Designing a minibinder for a DUF2913 family protein

The target is a DUF2913 family protein from Serratia.

Target sequence: MSLTLLLERGRKHGPAGKLRQHLDYLWRSCSGNLAAQSDLFRLTYASETLKDQGWDNYVMDAREWKSGVTLTPSLNNGFYVEKTALNAAFTQDGRHLHPVPFRIIGDTVTFIRIMTEYGLNARLVDSTPDHHTVALEPA

Starting binder sequence: SIEEEKQFQALVDKLYNETKNEMEDYKEKGIKNLPIGDSLRMASILNMLIMSSERLLEDVDDLTPEFIQYLKDKIKEAKDLLADLQADN

Structure prediction before any mutation:
Amino acid sequence: MSLTLLLERGRKHGPAGKLRQHLDYLWRSCSGNLAAQSDLFRLTYASETLKDQGWDNYVMDAREWKSGVTLTPSLNNGFYVEKTALNAAFTQDGRHLHPVPFRIIGDTVTFIRIMTEYGLNARLVDSTPDHHTVALEPA
Amino acid sequence: SIEEEKQFQALVDKLYNETKNEMEDYKEKGIKNLPIGDSLRMASILNMLIMSSERLLEDVDDLTPEFIQYLKDKIKEAKDLLADLQADN
Repeated sequence: MSLTLLLERGRKHGPAGKLRQHLDYLWRSCSGNLAAQSDLFRLTYASETLKDQGWDNYVMDAREWKSGVTLTPSLNNGFYVEKTALNAAFTQDGRHLHPVPFRIIGDTVTFIRIMTEYGLNARLVDSTPDHHTVALEPA
Repeated sequence: SIEEEKQFQALVDKLYNETKNEMEDYKEKGIKNLPIGDSLRMASILNMLIMSSERLLEDVDDLTPEFIQYLKDKIKEAKDLLADLQADN
């Protein structure tokens, strides 16, 4: 029996109690029905869209971030984030709290456009010969 | 109800095991730097499991002892997995 059918079966047999409410919340939060509403899920979907368009991306640890994104020219666009900044930027339930700097190799215009299409606030902060920095800022 | 407890446990087990298996697959491949989307999704699922289980323990006072122990164990497991996901290499 699928998880969707299990949830529907439970609703047919009685009014929603506290346990049912928690079950429904967890299911909606981790499924398609509520997934696009949190800032964190919007960033997740935007990131997957860029990956599907061929963008290189990964979460860097502190050492990699300090040494910088590789200067070697790449045929691919790329976006990168530092692990601690990413982990600290959102509440446990996915609300955006702190600016998150992304380092961009290549097409910052497309990066900003995709983030904006998913309802995120992206702003070009700085450009160096090595990369661009685009900050994702809370609304 | 006991049926609702079973449904909650089934959902938690599914979400936890899928996330754990995906993390293990990356480790087996030697991949230390996750794609950003994958990292965000895994963290989100684990945080939601933890929050939902903690809130359930706080809000509902007639849970079976077996289910209470299950929730406490799963919260610990999910917190450990989340820490592993978020740790530097």

Every structure here is a computer prediction, and every outcome is calculated from the modelled interface rather than measured.

1. Does the Ile36Trp variant outperform the starting design, our first incumbent, in predicted binding? Prediction: No, it falls far short. Ile36, in the binder's second helix, nestles against the target's strand residues Tyr58, Val59, Phe79, Tyr80, Val81 and Phe102, while its backbone hydrogen-bonds to target Asn57. With tryptophan there, the binder cannot be placed reliably on the target. The likely reason is that this largely hydrophobic site fits a compact, branched side chain and has no room for a double ring.

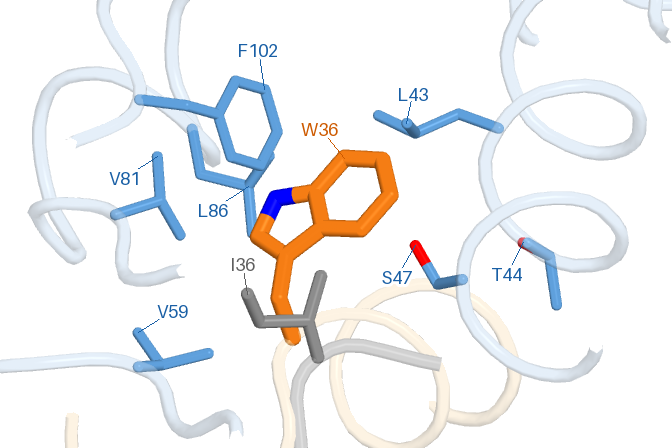
Ile36Trp laid onto the earlier design's pose, with the old side chain gray, the new one orange, and target residues including Val59, Val81 and Phe102 blue. In every panel, a dashed line is a polar contact in that particular model; some don't hold up in repeat predictions, and the text doesn't count them.

2. Does Glu3Gln/Ile50Val undermine what the incumbent already does well? Prediction: No, it keeps pace. Binder Glu3, in the first helix, only grazes target Leu6, and glutamine finds no lasting partner. In the second helix, isoleucine and valine at position 50 both just brush target Gln92. Neither position seems to contribute much, and the starting design stays.

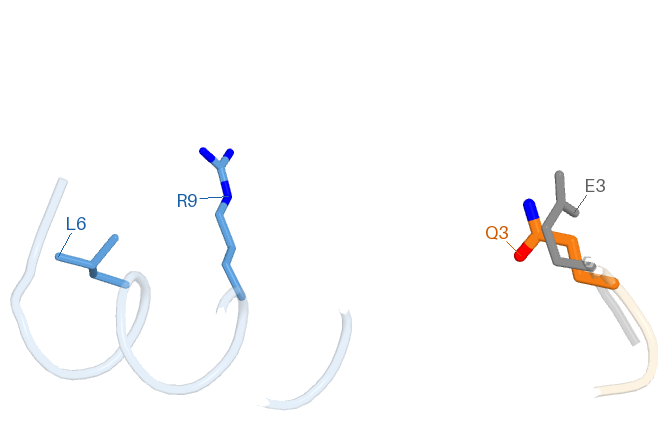
Glu3Gln beside target Leu6 and Arg9.

3. Is Leu40Phe a help, a hindrance, or neither for modelled binding? Prediction: A serious hindrance. The binder's Leu40, one helical turn from Ile36, rests against the target's own Leu40 along with Leu43, Thr44 and Leu86. The phenylalanine candidate yields no trustworthy bound arrangement. Both side chains are hydrophobic, so the trouble is probably shape: a broad, rigid ring may not fit where leucine's branched tip does.

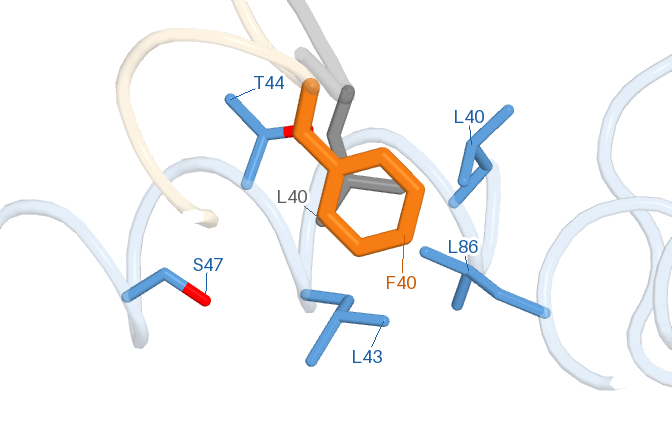
The binder's Leu40Phe among target Leu40, Leu43, Thr44 and Leu86.

4. Is binding expected to be better after Asn33Ile, or not? Prediction: It is worse. Asn33 sits in a binder loop, where it leans on target Tyr58 and hydrogen-bonds to target Glu64. Isoleucine touches both residues, but its side chain cannot donate a hydrogen bond. Leaving the glutamate with a greasy neighbour in place of a polar partner plausibly explains the loss.

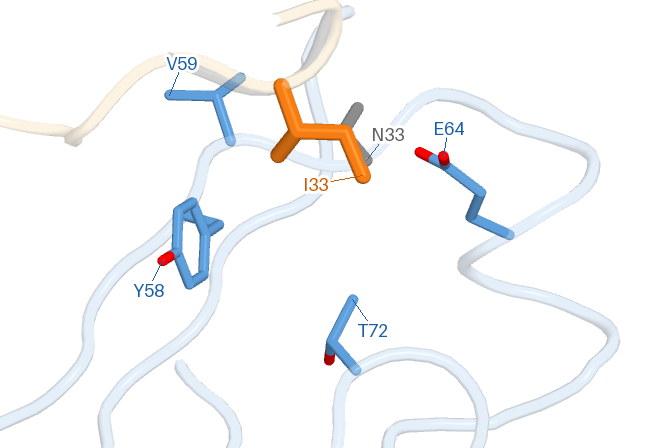
Asn33Ile near target Tyr58, Val59 and Glu64.

5. Does the Leu40Gln variant outperform the incumbent in computed binding? Prediction: No, it underperforms badly. Binder Leu40 lies against three target leucines and Thr44, whereas the glutamine candidate has no dependable placement. Glutamine is close to leucine in size, but burying its amide among hydrocarbons would be costly. Taken with the phenylalanine result, this suggests that the site selects for both shape and nonpolar character.

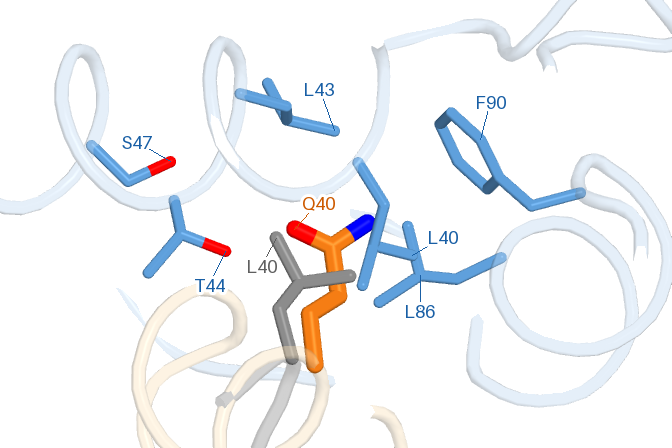
The binder's Leu40Gln laid onto the earlier design's pose, with target Leu40, Leu43, Thr44 and Leu86.

6. Does Met48Ile undermine the incumbent's fit to the target? Prediction: No, it builds on it, and this candidate becomes the incumbent. Binder position 48, in the second helix, meets target Ser29 and Cys30 with either side chain, so the contacts alone do not explain the gain. Isoleucine may fill the space more neatly, or give up less freedom of movement than flexible methionine does when the proteins meet.

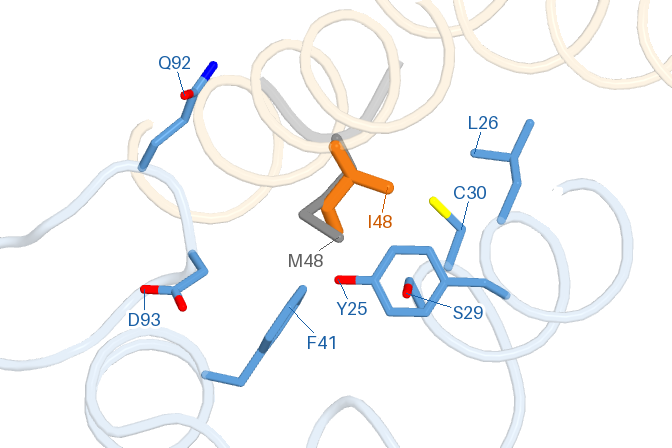
Met48Ile with target residues including Leu26, Ser29, Cys30 and Phe41.

7. What is the verdict on Ser44Val: help, hindrance, or neither? Prediction: A hindrance. Binder Ser44, in the second helix, lies against target Phe41. Valine keeps that contact and reaches target Leu40 too, while salt bridges appear from binder Asp38 to target Lys51 and from binder Arg41 to target Glu48. These additions do not account for the decline. Perhaps valine crowds a close approach between helices; in any case, more contacts need not mean a better design.

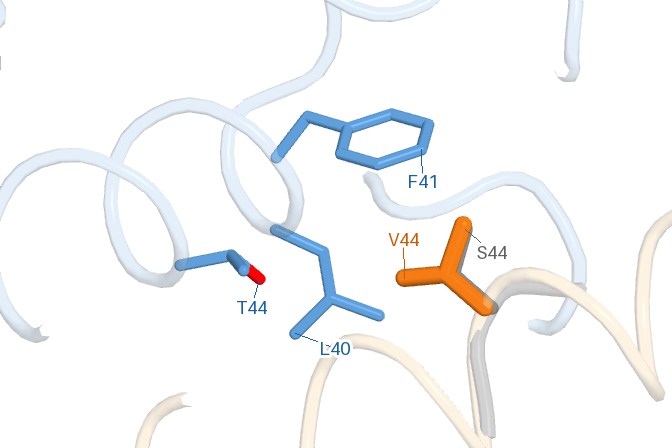
Ser44Val facing target Leu40, Phe41 and Thr44.

8. Is predicted binding better after Ile36Tyr/Ile48Glu, or not? Prediction: It is much worse. In the incumbent, Ile36 fits against the target's strands and Ile48 against target Ser29 and Cys30. With both replaced, no credible complex emerges. Tyrosine may be too bulky, as tryptophan seems to be, and glutamate may bury a charge without a partner. Because the mutations arrive together, neither can be singled out.

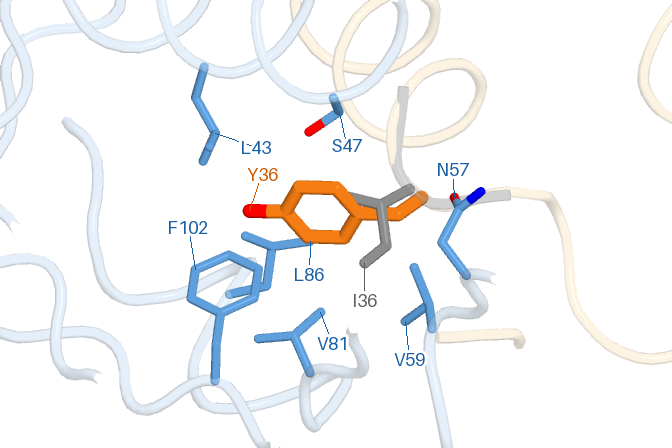
Ile36Tyr laid onto the earlier design's pose, near target Asn57, Val59, Val81 and Phe102.

9. Does the Met51Asn variant outperform the incumbent in modelled binding? Prediction: No, they perform alike. Met51, in the binder's second helix, touches the target loop residues Gln92 and Asp93. The shorter asparagine loses Asp93 but stays against Gln92 and hydrogen-bonds to it. This polar patch seems to accept either arrangement, and methionine is retained.

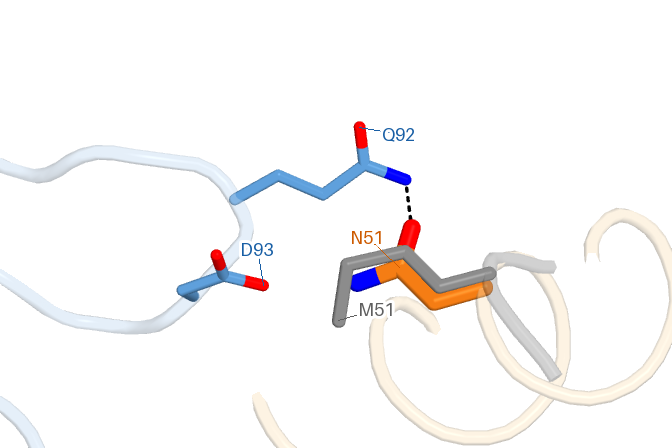
Met51Asn next to target Gln92 and Asp93.

10. Does Glu4Val/Leu15Lys undermine what the incumbent does well? Prediction: No, it improves on it, and both mutations are carried forward. In the binder's first helix, Val4 gives up glutamate's salt bridge to target Arg20, still touches target Leu19 and Arg20, and adds Leu23. Binder Lys15 keeps leucine's contact with target Cys30 but loses Leu26. Elsewhere, binder Asp62 gains target Pro15, while binder Gln7, Leu11 and Ile48 lose their links to target Arg20, Leu3 and Cys30, respectively. Valine's nonpolar fit against the leucines could outweigh these losses, but the credit belongs to the pair.

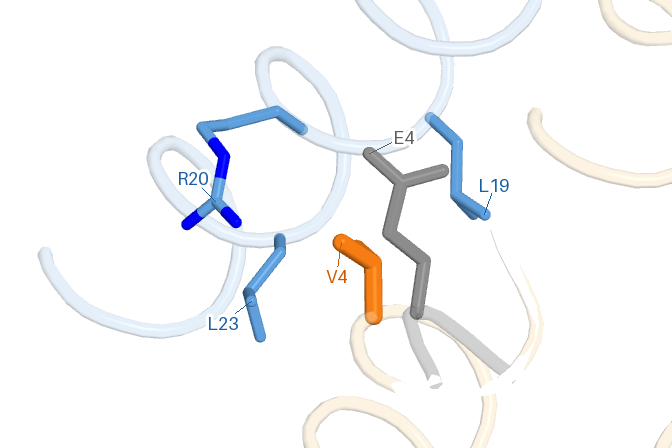
Glu4Val alongside target Leu19, Arg20 and Leu23.

11. Would Asn33His help predicted binding, hinder it, or do neither? Prediction: Neither, really, so asparagine stays. In this incumbent, Asn33 touches target Tyr58 and Leu71 and hydrogen-bonds to target Glu64 and the Val59 backbone. Histidine loses the backbone bond but preserves the rest and also rests against Glu64. The contrast with isoleucine suggests that a hydrogen bond to Glu64 matters more here than the side chain's exact shape.

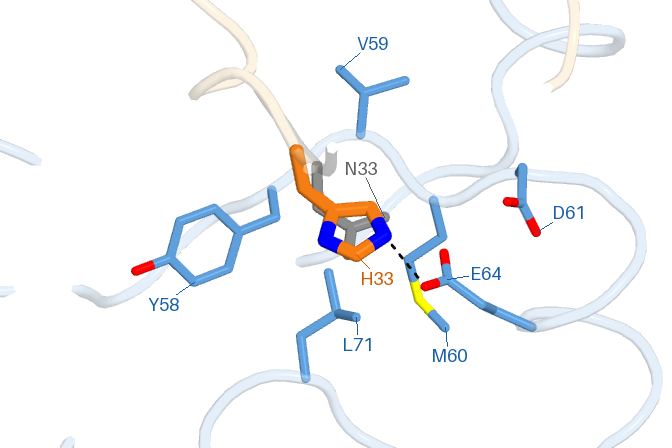
Asn33His with target Tyr58, Val59, Glu64 and Leu71.

12. Is computed binding better after Val4Leu, or not? Prediction: Not better; essentially unchanged. Leucine at binder position 4 maintains the contacts with target Leu19 and Arg20 but drops Leu23. That contact therefore looks dispensable, at least when a somewhat larger hydrophobic side chain covers the other two residues. The incumbent keeps valine.

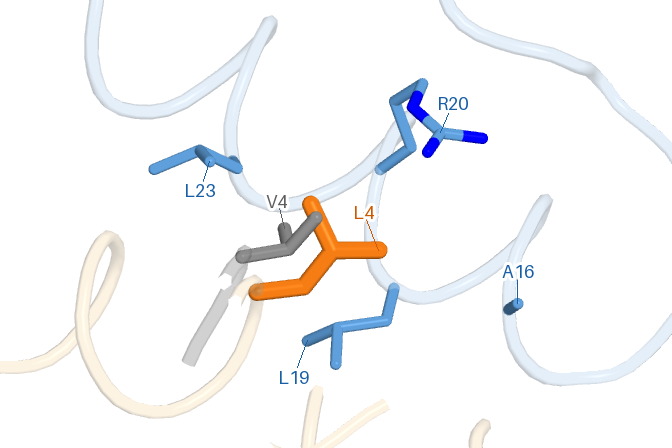
Val4Leu near target Ala16, Leu19, Arg20 and Leu23.

13. Is the Val4Glu/Asp59Tyr variant expected to outperform the incumbent at binding? Prediction: No, it trails by a wide margin. Binder Glu4 recovers its salt bridge with target Arg20 and loses Leu23. Binder Asp59, at the end of the second helix, sits against target His22 and hydrogen-bonds to it; tyrosine abandons that pairing and only skims target Arg11. Binder Val60 also parts from target Lys18. Loosening this end of the helix may be costly, though its effect cannot be separated from that of restoring glutamate.

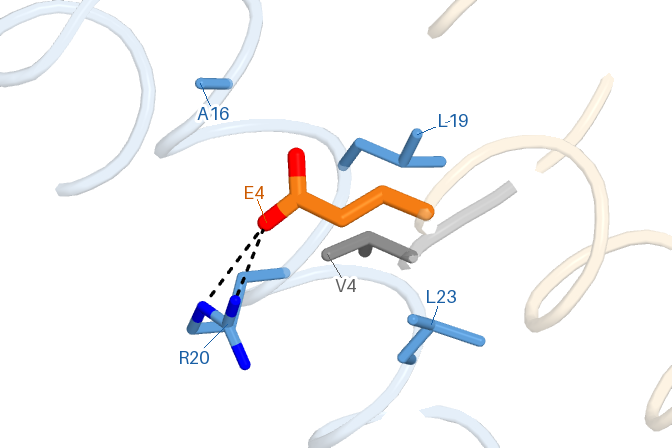
Val4Glu beside target Ala16, Leu19, Arg20 and Leu23.

14. Does Ile45Met undermine the incumbent's existing strengths? Prediction: No, it builds on them and takes over as the incumbent. Ile45, in the binder's second helix, hardly reaches target Cys30, whereas methionine settles against it. A longer, unbranched side chain probably closes a small gap, and its sulfur-containing end is a suitable neighbour for cysteine. Methionine also tends to suit helices better than isoleucine does, which may contribute.

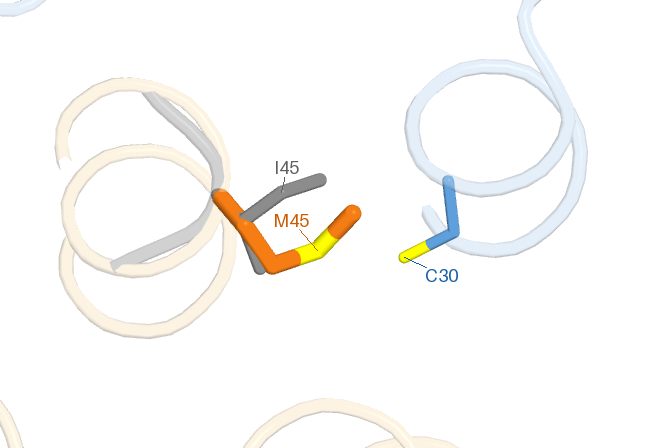
Ile45Met next to target Cys30.

15. Does Arg55Gln count as a help, a hindrance, or neither? Prediction: Neither. Binder Arg55, in the second helix, makes only glancing contact with target His22. Glutamine instead meets target Leu3, and binder Asp59 picks up target Leu7. These contacts near the start of the target chain apparently bring no net benefit, so arginine remains.

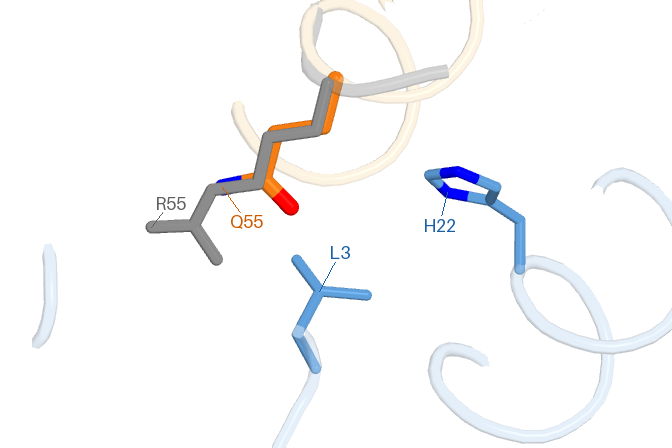
Arg55Gln with target Leu3 and His22.

16. Is modelled binding better after Leu63Trp, or not? Prediction: No, it is worse. Leu63, in a binder loop, touches target Leu19, and tryptophan extends this to Pro15. Binder Phe8 gains target Leu19, binder Arg55 gains target His22, and binder Asp62 forms a salt bridge with target Lys18. However, binder Val4 loses target Arg20 and Leu23, and binder Leu11 loses target Trp27. The large ring may win its local contacts by shifting the first helix out of position.

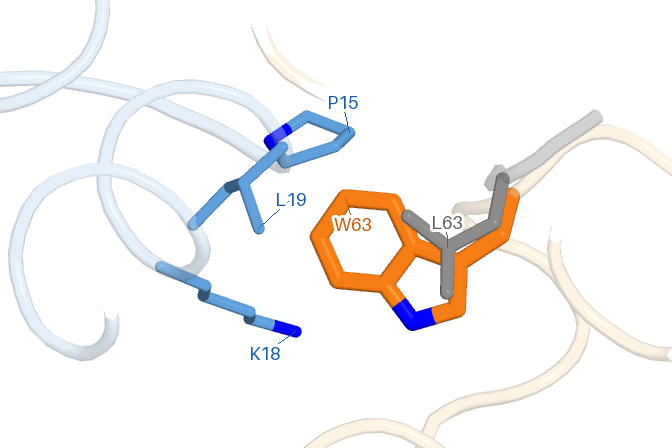
Leu63Trp among target Pro15, Lys18 and Leu19.

17. Does the Ile48Gly variant outperform the incumbent in predicted binding? Prediction: No, it does far worse. Binder Ile48 rests on target Ser29, while glycine manages only a faint contact with target Leu26. Binder Val4 also loses target Leu23. Removing the side chain probably leaves a hollow in the interface, and glycine's flexibility may weaken the helix. Together with isoleucine's advantage over methionine, this points to a need for compact nonpolar bulk.

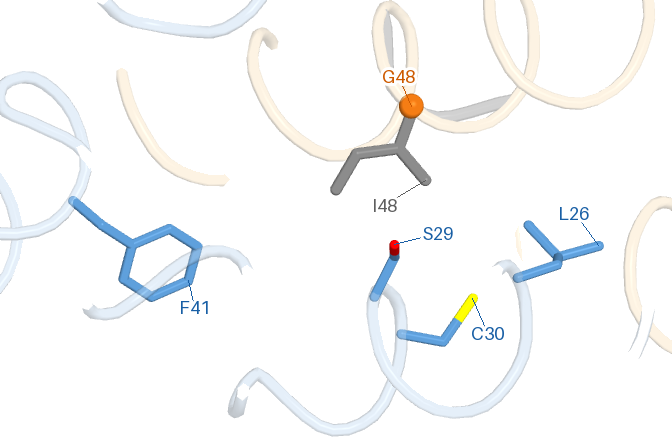
Ile48Gly facing target Leu26, Ser29, Cys30 and Phe41.

The best design in the series is candidate 14, which carries Glu4Val/Leu15Lys/Ile45Met/Met48Ile. Its predicted binding ranks far above that of the starting design, and its interface is modelled with confidence.

Final binder sequence: SIEVEKQFQALVDKKYNETKNEMEDYKEKGIKNLPIGDSLRMASMLNILIMSSERLLEDVDDLTPEFIQYLKDKIKEAKDLLADLQADN

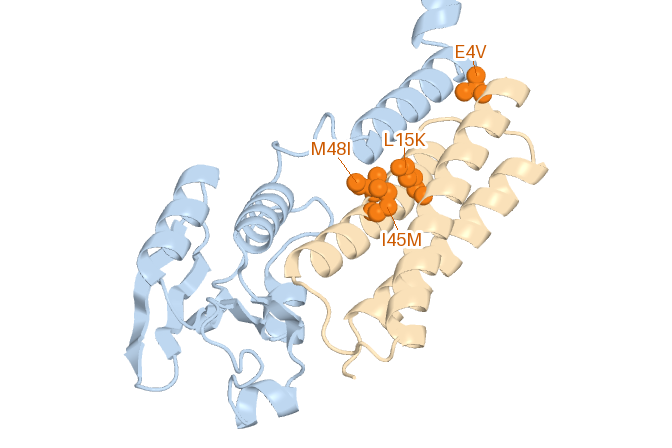
The whole final complex, with the target pale blue, the binder pale orange, and the side chains that differ from the start as orange spheres.

For this target, the predictions favor a second helix with closely fitted hydrophobic side chains. They call for isoleucine at binder position 36 against the target's strands, leucine at 40 against its leucine-rich patch, methionine at 45 reaching target Cys30, and isoleucine at 48 beside target Ser29. At binder position 44, small serine fares better than valine. The first helix adds Val4, Phe8 and Leu11 along the target helix that bears Leu19, Leu23 and Leu26. Valine and leucine serve about equally at position 4, although the gain over glutamate is seen only together with binder Lys15.

Around this core, the predictions favor a hydrogen-bond donor, asparagine or histidine, at binder position 33 for target Glu64. Less certainly, they favor keeping binder Asp59 paired with target His22. Binder positions 3, 50, 51 and 55 tolerate the substitutions tried. The changes to avoid in the binder are large rings at 36, 40 and 63, a polar side chain at 40, a purely nonpolar one at 33, and removal of the side chain at 48.